The surface this binder covers is a patch of strands with aromatic and aliphatic side chains, bordered by loops and a short acidic stretch of helix. It belongs to a UBC core domain-containing protein from Bradyrhizobium, and the binder is an 84-residue minibinder with two helices. Nothing here has been assayed: all structures and effects on binding are a model's predictions.

Target: MANANETPVPDPARGGEALERDLPLALKGRTLEEAGWCRIDALTLCVPLWSPSADFFLLRLQFHCYPEWPPSAQFVNPITKDYKLGDDDRWLPNIEAPHLRVHPNYNDQKRQLICNSTTLEFYDLRHSVEARHVWDPERHNFNHTLFTITEAMRLYYRGRQG

Starting binder: DESEEEIEELEEEMELILEEMKEIRKKIRKARKKKDDSDDDEDDPETEERLEELYERMEELQALFMKLFKEWNKLYAEAEEEEQ

This is the structural model for those sequences.
Amino acid sequence: MANANETPVPDPARGGEALERDLPLALKGRTLEEAGWCRIDALTLCVPLWSPSADFFLLRLQFHCYPEWPPSAQFVNPITKDYKLGDDDRWLPNIEAPHLRVHPNYNDQKRQLICNSTTLEFYDLRHSVEARHVWDPERHNFNHTLFTITEAMRLYYRGRQG
Amino acid sequence: DESEEEIEELEEEMELILEEMKEIRKKIRKARKKKDDSDDDEDDPETEERLEELYERMEELQALFMKLFKEWNKLYAEAEEEEQ
Repeated sequence: MANANETPVPDPARGGEALERDLPLALKGRTLEEAGWCRIDALTLCVPLWSPSADFFLLRLQFHCYPEWPPSAQFVNPITKDYKLGDDDRWLPNIEAPHLRVHPNYNDQKRQLICNSTTLEFYDLRHSVEARHVWDPERHNFNHTLFTITEAMRLYYRGRQG
Repeated sequence: DESEEEIEELEEEMELILEEMKEIRKKIRKARKKKDDSDDDEDDPETEERLEELYERMEELQALFMKLFKEWNKLYAEAEEEEQ
């Protein structure tokens, strides 16, 4: 368990292995095709999400530091599967949840932050001791990240940011 | 090359579906506002029927979009596997 000053550390071999282990749990008996999920590479997964008002978003998960740290989670342009600050704001949801906000450019670092303790960026960009204590690789996997984001979207979605 | 053309055609179709969905959302918002402004406990049957039609169309478009998105992802993955 890392302290507040520790930076997430990549371990791609373990990240890929953990994704293979955890993916069936997140799919809940579906294939990737049935769920509409796209496996970009061994460490990258794109997950479609629909808002309650039927706005489409694509969530990109990256597993380079997983499972010791949460997956990287970013909303992306579904065509490019990437996010360009200023150009792709229509592909970011405005979610006004007490426990989750989407910052396109957190503290002018030119980094998108989905501000919740189940995302890598929460630790990589904020370095909070209390935040570190909520992610537990023995108890949590990326399905917790997905559940947290999808519930926040369902309950607190307020439209596109751009 | 023919893979690239299919990918581009799917991208164009997906974008058109998103635009139609955007227009339908505007119509749903307008119809809901009319319903909320009614003095009756019940809206007129014509407004309720219109809302049902708009929601059904939205569901059809979501399903069509996902079908195209899955096809697009499959073609894109095949192109990546064949890269030299």

## Round 1: F65M, K70S

Computed for F65M with K70S: much weaker binding to the target. In the starting design, binder F65 rests on target W50 and F56, while binder K70 lies against target E33 and hydrogen-bonds to its backbone. The variant has no reliable placement. Losing either the ring or the lysine's reach could be responsible.

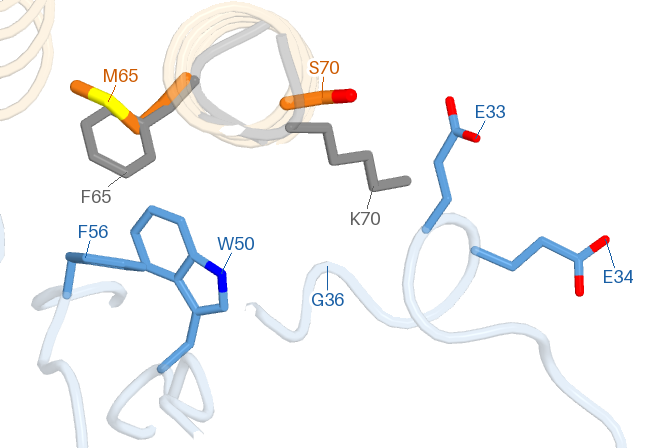
K70S and F65M laid onto the earlier pose near target E33, W50 and F56, with old side chains gray, new ones orange and target residues blue. Dashes in these pictures mark polar contacts in a single prediction; only those that persist from model to model count as bonds in the text.

## Round 2: Q62R, F65M, N73E

With Q62R, F65M and N73E, predicted affinity worsens sharply. Binder Q62 originally touches target W50 and A54, and binder N73 touches target C38. Two new charges and a lost ring arrive together, and with no dependable pose their effects cannot be separated.

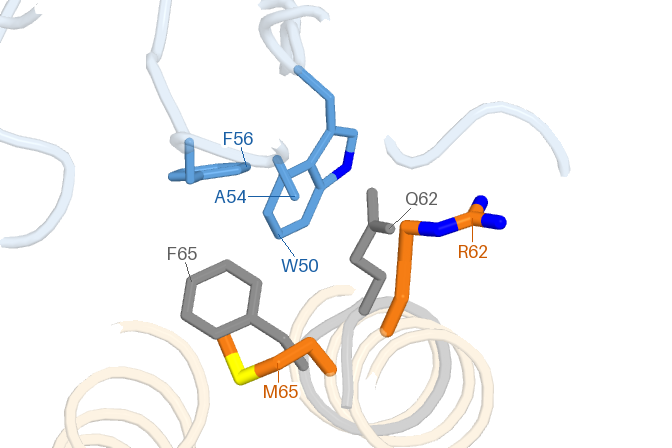
Q62R and F65M laid onto the earlier pose, beside target W50, A54 and F56.

## Round 3: M14L, M66K, K70E

The variant M14L, M66K, K70E shows a large loss in modelled affinity. Binder M14 only grazes target I79, but M66 sits on target P48 and W50. The model cannot settle on a complex. Plausibly, lysine suits that nonpolar spot poorly and E70 is repelled by target E33.

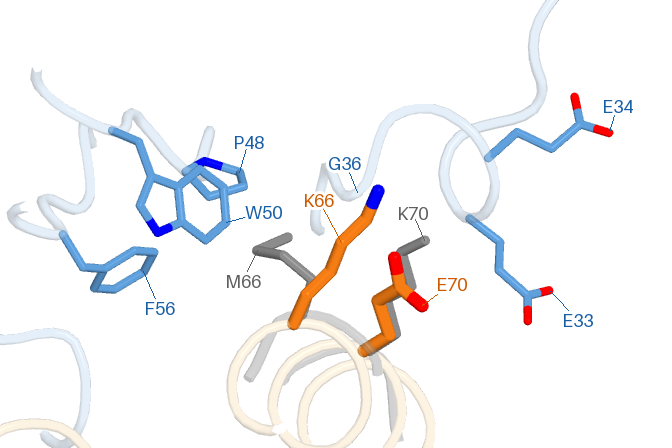
M66K and K70E with target E33, P48 and W50.

## Round 4: F65R

If F65R is applied alone, binding is expected to drop steeply. The binder's phenylalanine lies against target W50 and F56, whereas the arginine variant has no trustworthy pose. This single swap suggests that the aromatic pair wants a hydrophobic ring over it, which fits the methionine variants too.

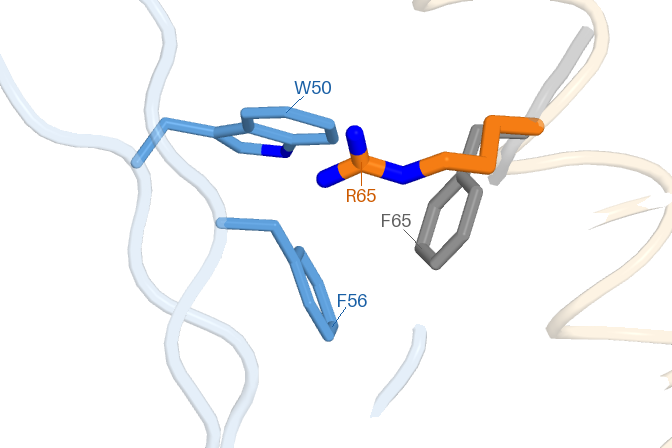
F65R laid onto the earlier pose, next to target W50 and F56.

## Round 5: M14K, K70Y, K74G

Checked in silico, M14K, K70Y and K74G look like a major downgrade, and the docking becomes uncertain. Of the three original binder residues, only K70 has a firm contact, with target E33. Tyrosine removes its charge, and glycine may also loosen the second helix.

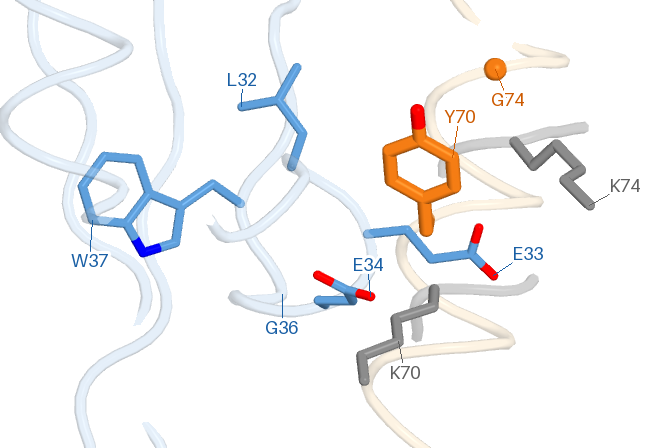
K70Y and K74G near target E33, E34 and G36.

## Round 6: E15K, F65A, K70R

The predicted outcome of E15K, F65A and K70R is a heavy loss. Binder E15 forms a salt bridge with target R90, so lysine reverses a matched charge, while alanine strips away the ring that covers target W50 and F56. No convincing pose emerges, and the conservative K70R cannot be judged in this company.

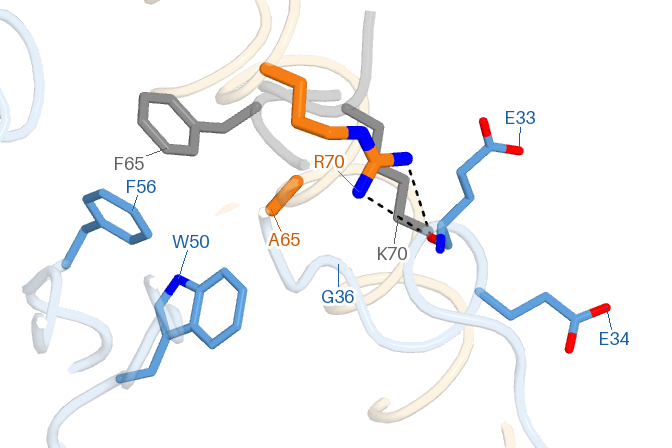
K70R and F65A with target E33, W50 and F56.

## Round 7: N73T

Computed for N73T: weaker binding. Binder N73 sits against target C38, and with threonine the placement is no longer secure. A shorter, beta-branched side chain may fit this site and the helix less well, though the one original contact explains little.

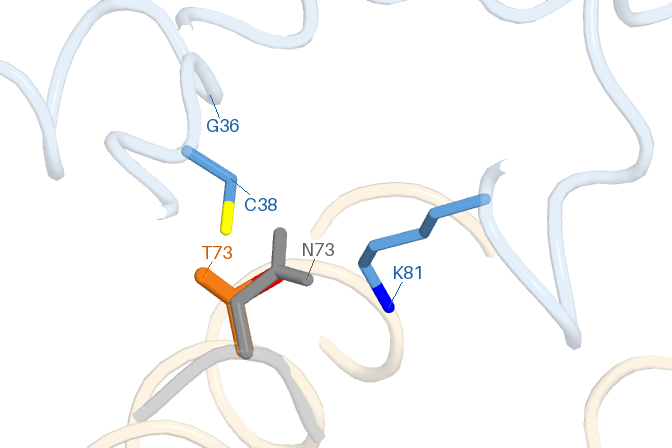
N73T near target G36, C38 and K81.

## Round 8: E15D, F65L, K74R

With E15D, F65L and K74R, modelled affinity falls a long way and the pose is unresolved. Aspartate shortens the binder's reach toward target R90, and K74 has no steady contact to lose. Leucine keeps position 65 hydrophobic, so a flat ring may matter against target W50 and F56, although that swap is not isolated.

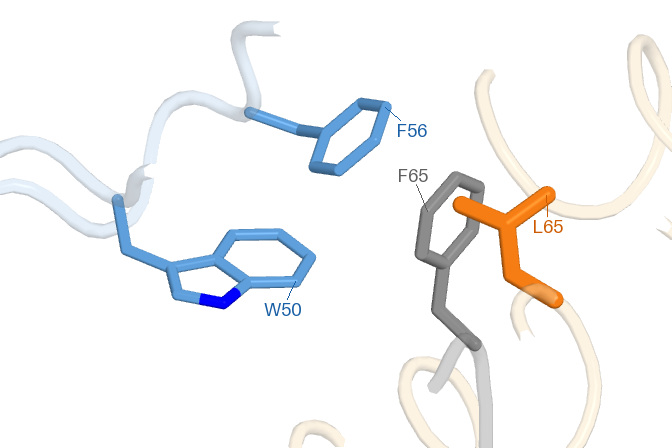
F65L beside target W50 and F56.

## Round 9: E15Y, Q62N

The variant E15Y, Q62N gives a large predicted loss in affinity, with no credible docking. Tyrosine gives up the binder's salt bridge to target R90. Asparagine keeps the amide of Q62 but is one carbon shorter, perhaps too short to cover target W50 and A54.

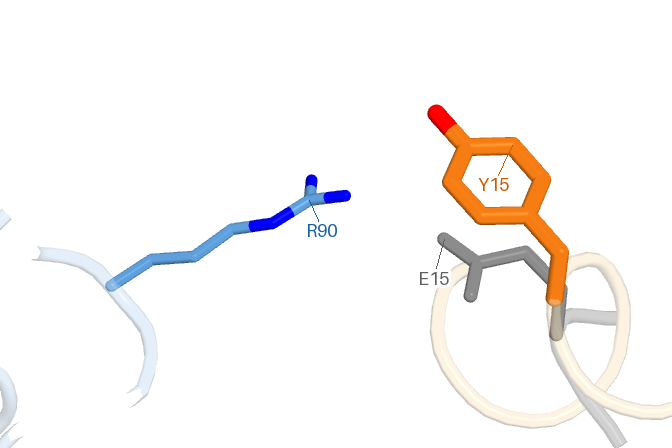
E15Y next to target R90.

## Round 10: E15W

If E15W is applied, binding is expected to stay about flat. The binder trades its salt bridge with target R90 for ring contact with target W91. The bridge therefore seems replaceable, which casts some suspicion on Q62N in round 9. The starting sequence remains the best design so far.

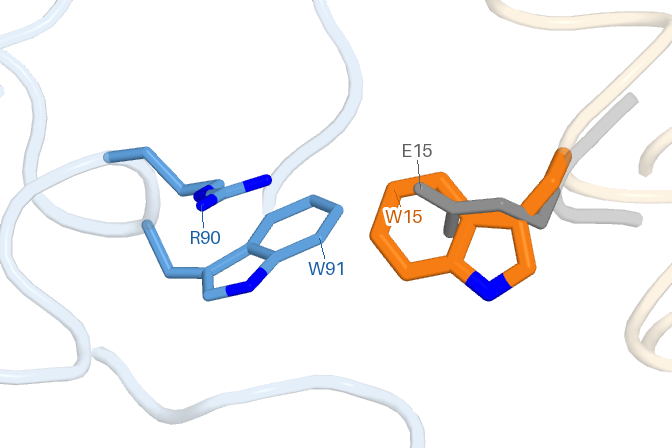
E15W with target R90 and W91.

## Round 11: E12A, M58R

Checked in silico, E12A with M58R looks like a major upgrade. Binder position 12 has no steady contact before or after, and R58 touches target A54 as methionine did. Elsewhere, binder K74 gains a salt bridge to target E33, while K70 stops packing against it.

These contacts hardly explain so large a gain. Both swaps make a very acidic binder less negative, which may help near the target's acidic residues. Both are carried forward.

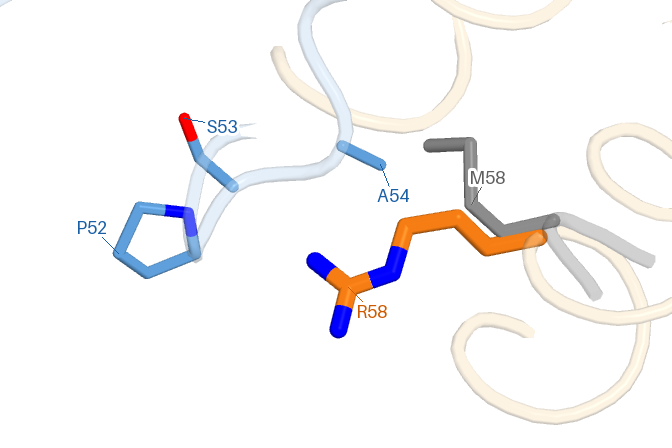
M58R near target P52, S53 and A54.

## Round 12: W72Y

The modelled outcome of W72Y is an improvement over the best design so far. Binder W72 leans on target I79 and K81, whereas tyrosine only brushes I79. Less contact does not account for the gain, though a smaller ring may sit more easily against this loop. The swap is kept.

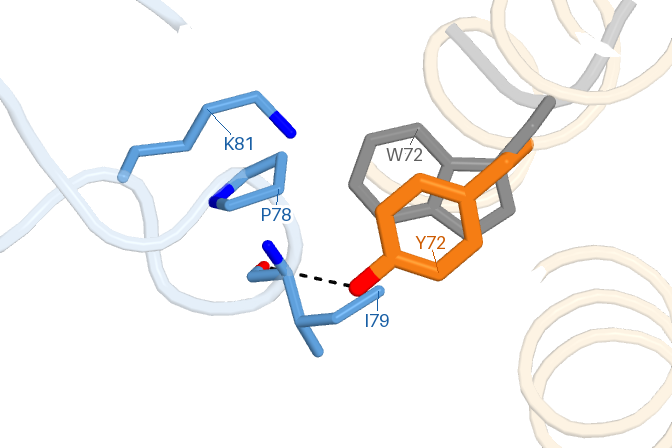
W72Y beside target P78, I79 and K81.

## Round 13: E15D, R25K, R58H

Computed for E15D, R25K and R58H: far weaker binding. Binder position 15 has no steady contact in either design. K25 keeps the salt bridge to target D55 but loses arginine's packing there and its hydrogen bond to the backbone of target S53. H58 sits more closely on target A54 but is mostly uncharged. The lost arginine contacts or the more negative net charge could explain the drop.

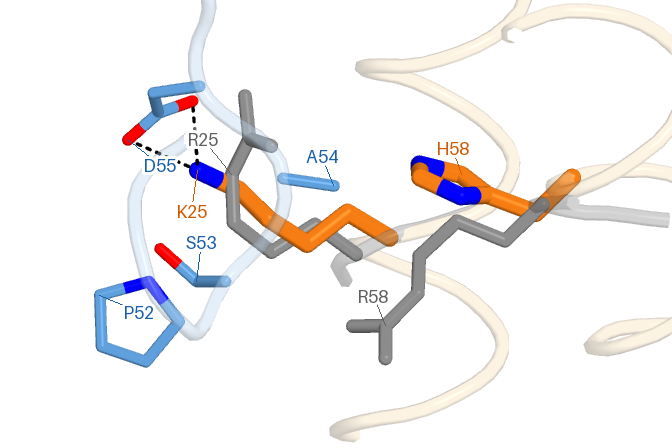
R25K and R58H with target S53, A54 and D55.

## Round 14: K33Q

With K33Q, predicted affinity is roughly maintained. Neither side chain at this position in the binder's first helix holds a contact with the target. Far from the swap, binder Y76 picks up a hydrogen bond to the backbone of target T80 and contact with K81, without evident benefit. The swap is not kept.

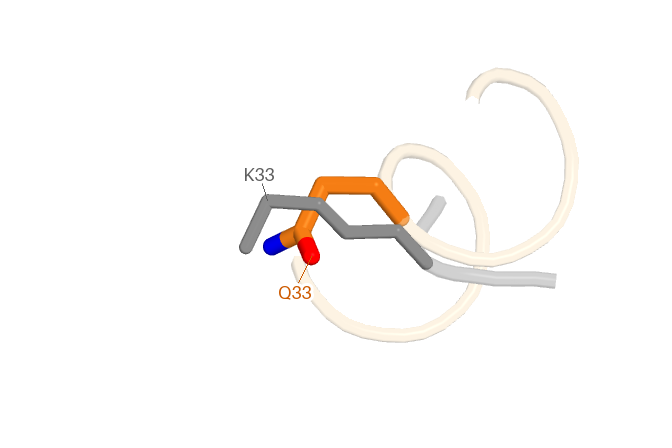
K33Q, with no target residue close enough to be drawn.

## Round 15: M21I, Q62F

The variant M21I, Q62F shows a steep loss in computed affinity. Binder M21 and Q62 both rest on target W50, from different helices, and the variant cannot be placed with confidence. A branched side chain and a bulky ring may crowd the same tryptophan.

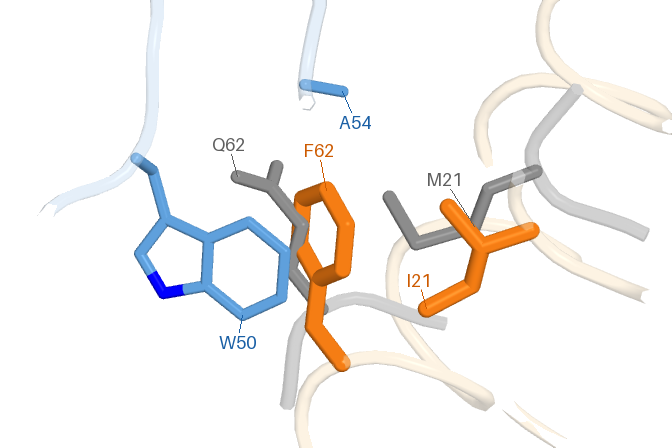
Q62F and M21I around target W50 and A54.

## Round 16: E11I, M21I, Y76F

If E11I, M21I and Y76F are applied, binding is predicted to go up. Binder I11 settles on target I79, which glutamate only skimmed, and I21 reaches target A54 as well as W50. F76 lies on target I40, T80 and K81, where tyrosine had no steady contact in the best design so far. Binder L18 also gains contact with W50.

Broader nonpolar contact probably explains the gain, though no single swap can claim it. All three are kept. Since M21I is tolerated here, Q62F is the likelier problem in round 15.

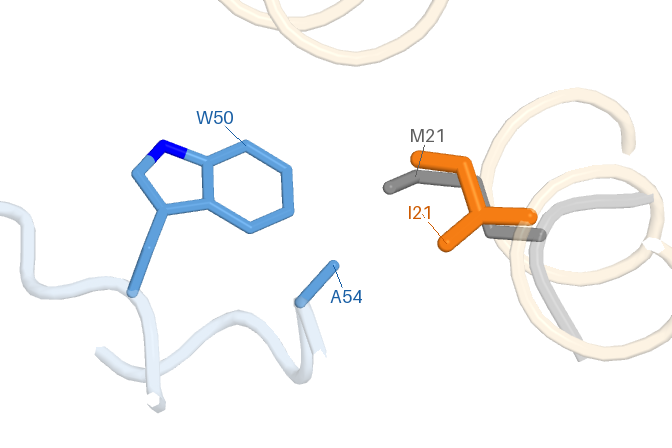
M21I against target W50 and A54.

## Round 17: D1S, L18E

Checked in silico, D1S with L18E looks like a wash. Binder position 1 stays out of contact. E18 exchanges leucine's packing on target W50 and W91 for salt bridges to target R90 and R160. Meanwhile binder E15 loses its bridge to R90, binder K22 comes close to that like charge, and M66 gains contact with target F56. The changes seem to cancel, and neither swap is kept.

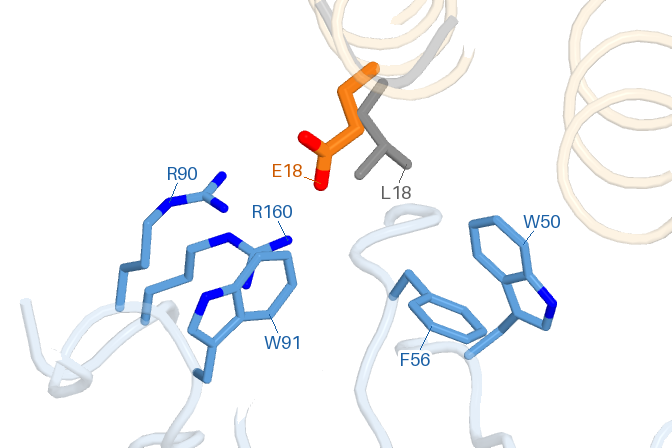
L18E among target W50, R90, W91 and R160.

## What the target wants

The best design is that of round 16, carrying E11I, E12A, I21 in place of methionine, M58R, W72Y and Y76F. It has a confidently modelled interface and is predicted to bind far better than the start.

Final binder: DESEEEIEELIAEMELILEEIKEIRKKIRKARKKKDDSDDDEDDPETEERLEELYERREELQALFMKLFKEYNKLFAEAEEEEQ

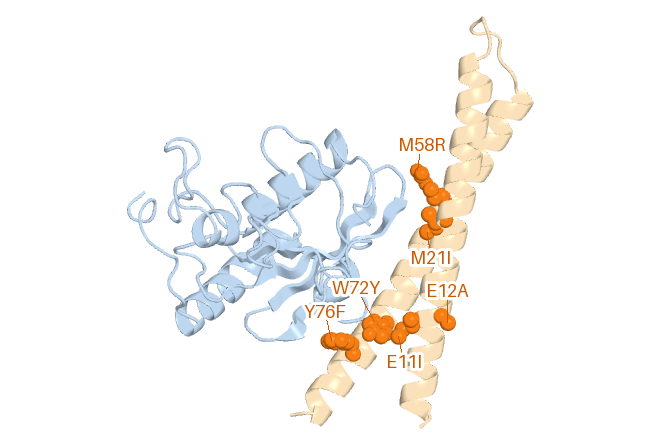
The final complex, with the target pale blue, the binder pale orange and side chains that differ from the start as orange spheres.

The predictions favor a largely hydrophobic center over target W50, F56 and L58, supplied by binder I21, F65, M66 and F69, with glutamine at 62. Toward target I40 and the loop from I79 to K81, they favor I11, Y72 and F76, with N73 touching C38 and hydrogen-bonding to K81.

At the edges, they favor positive binder residues: R25 at target S53 and D55, R58 beside A54, and K70 and K74 at E33. Near target R90 and W91, binder positions 15 and 18 tolerate either the acidic or the hydrophobic side chains tried in rounds 10 and 17.

The clearest swaps to avoid are F65R and N73T, each predicted to weaken binding alone. Other replacements at binder positions 62, 65, 66 and 70, and the loss of the arginines at 25 and 58, also fare badly in the model, but only in combinations, so those warnings are less certain.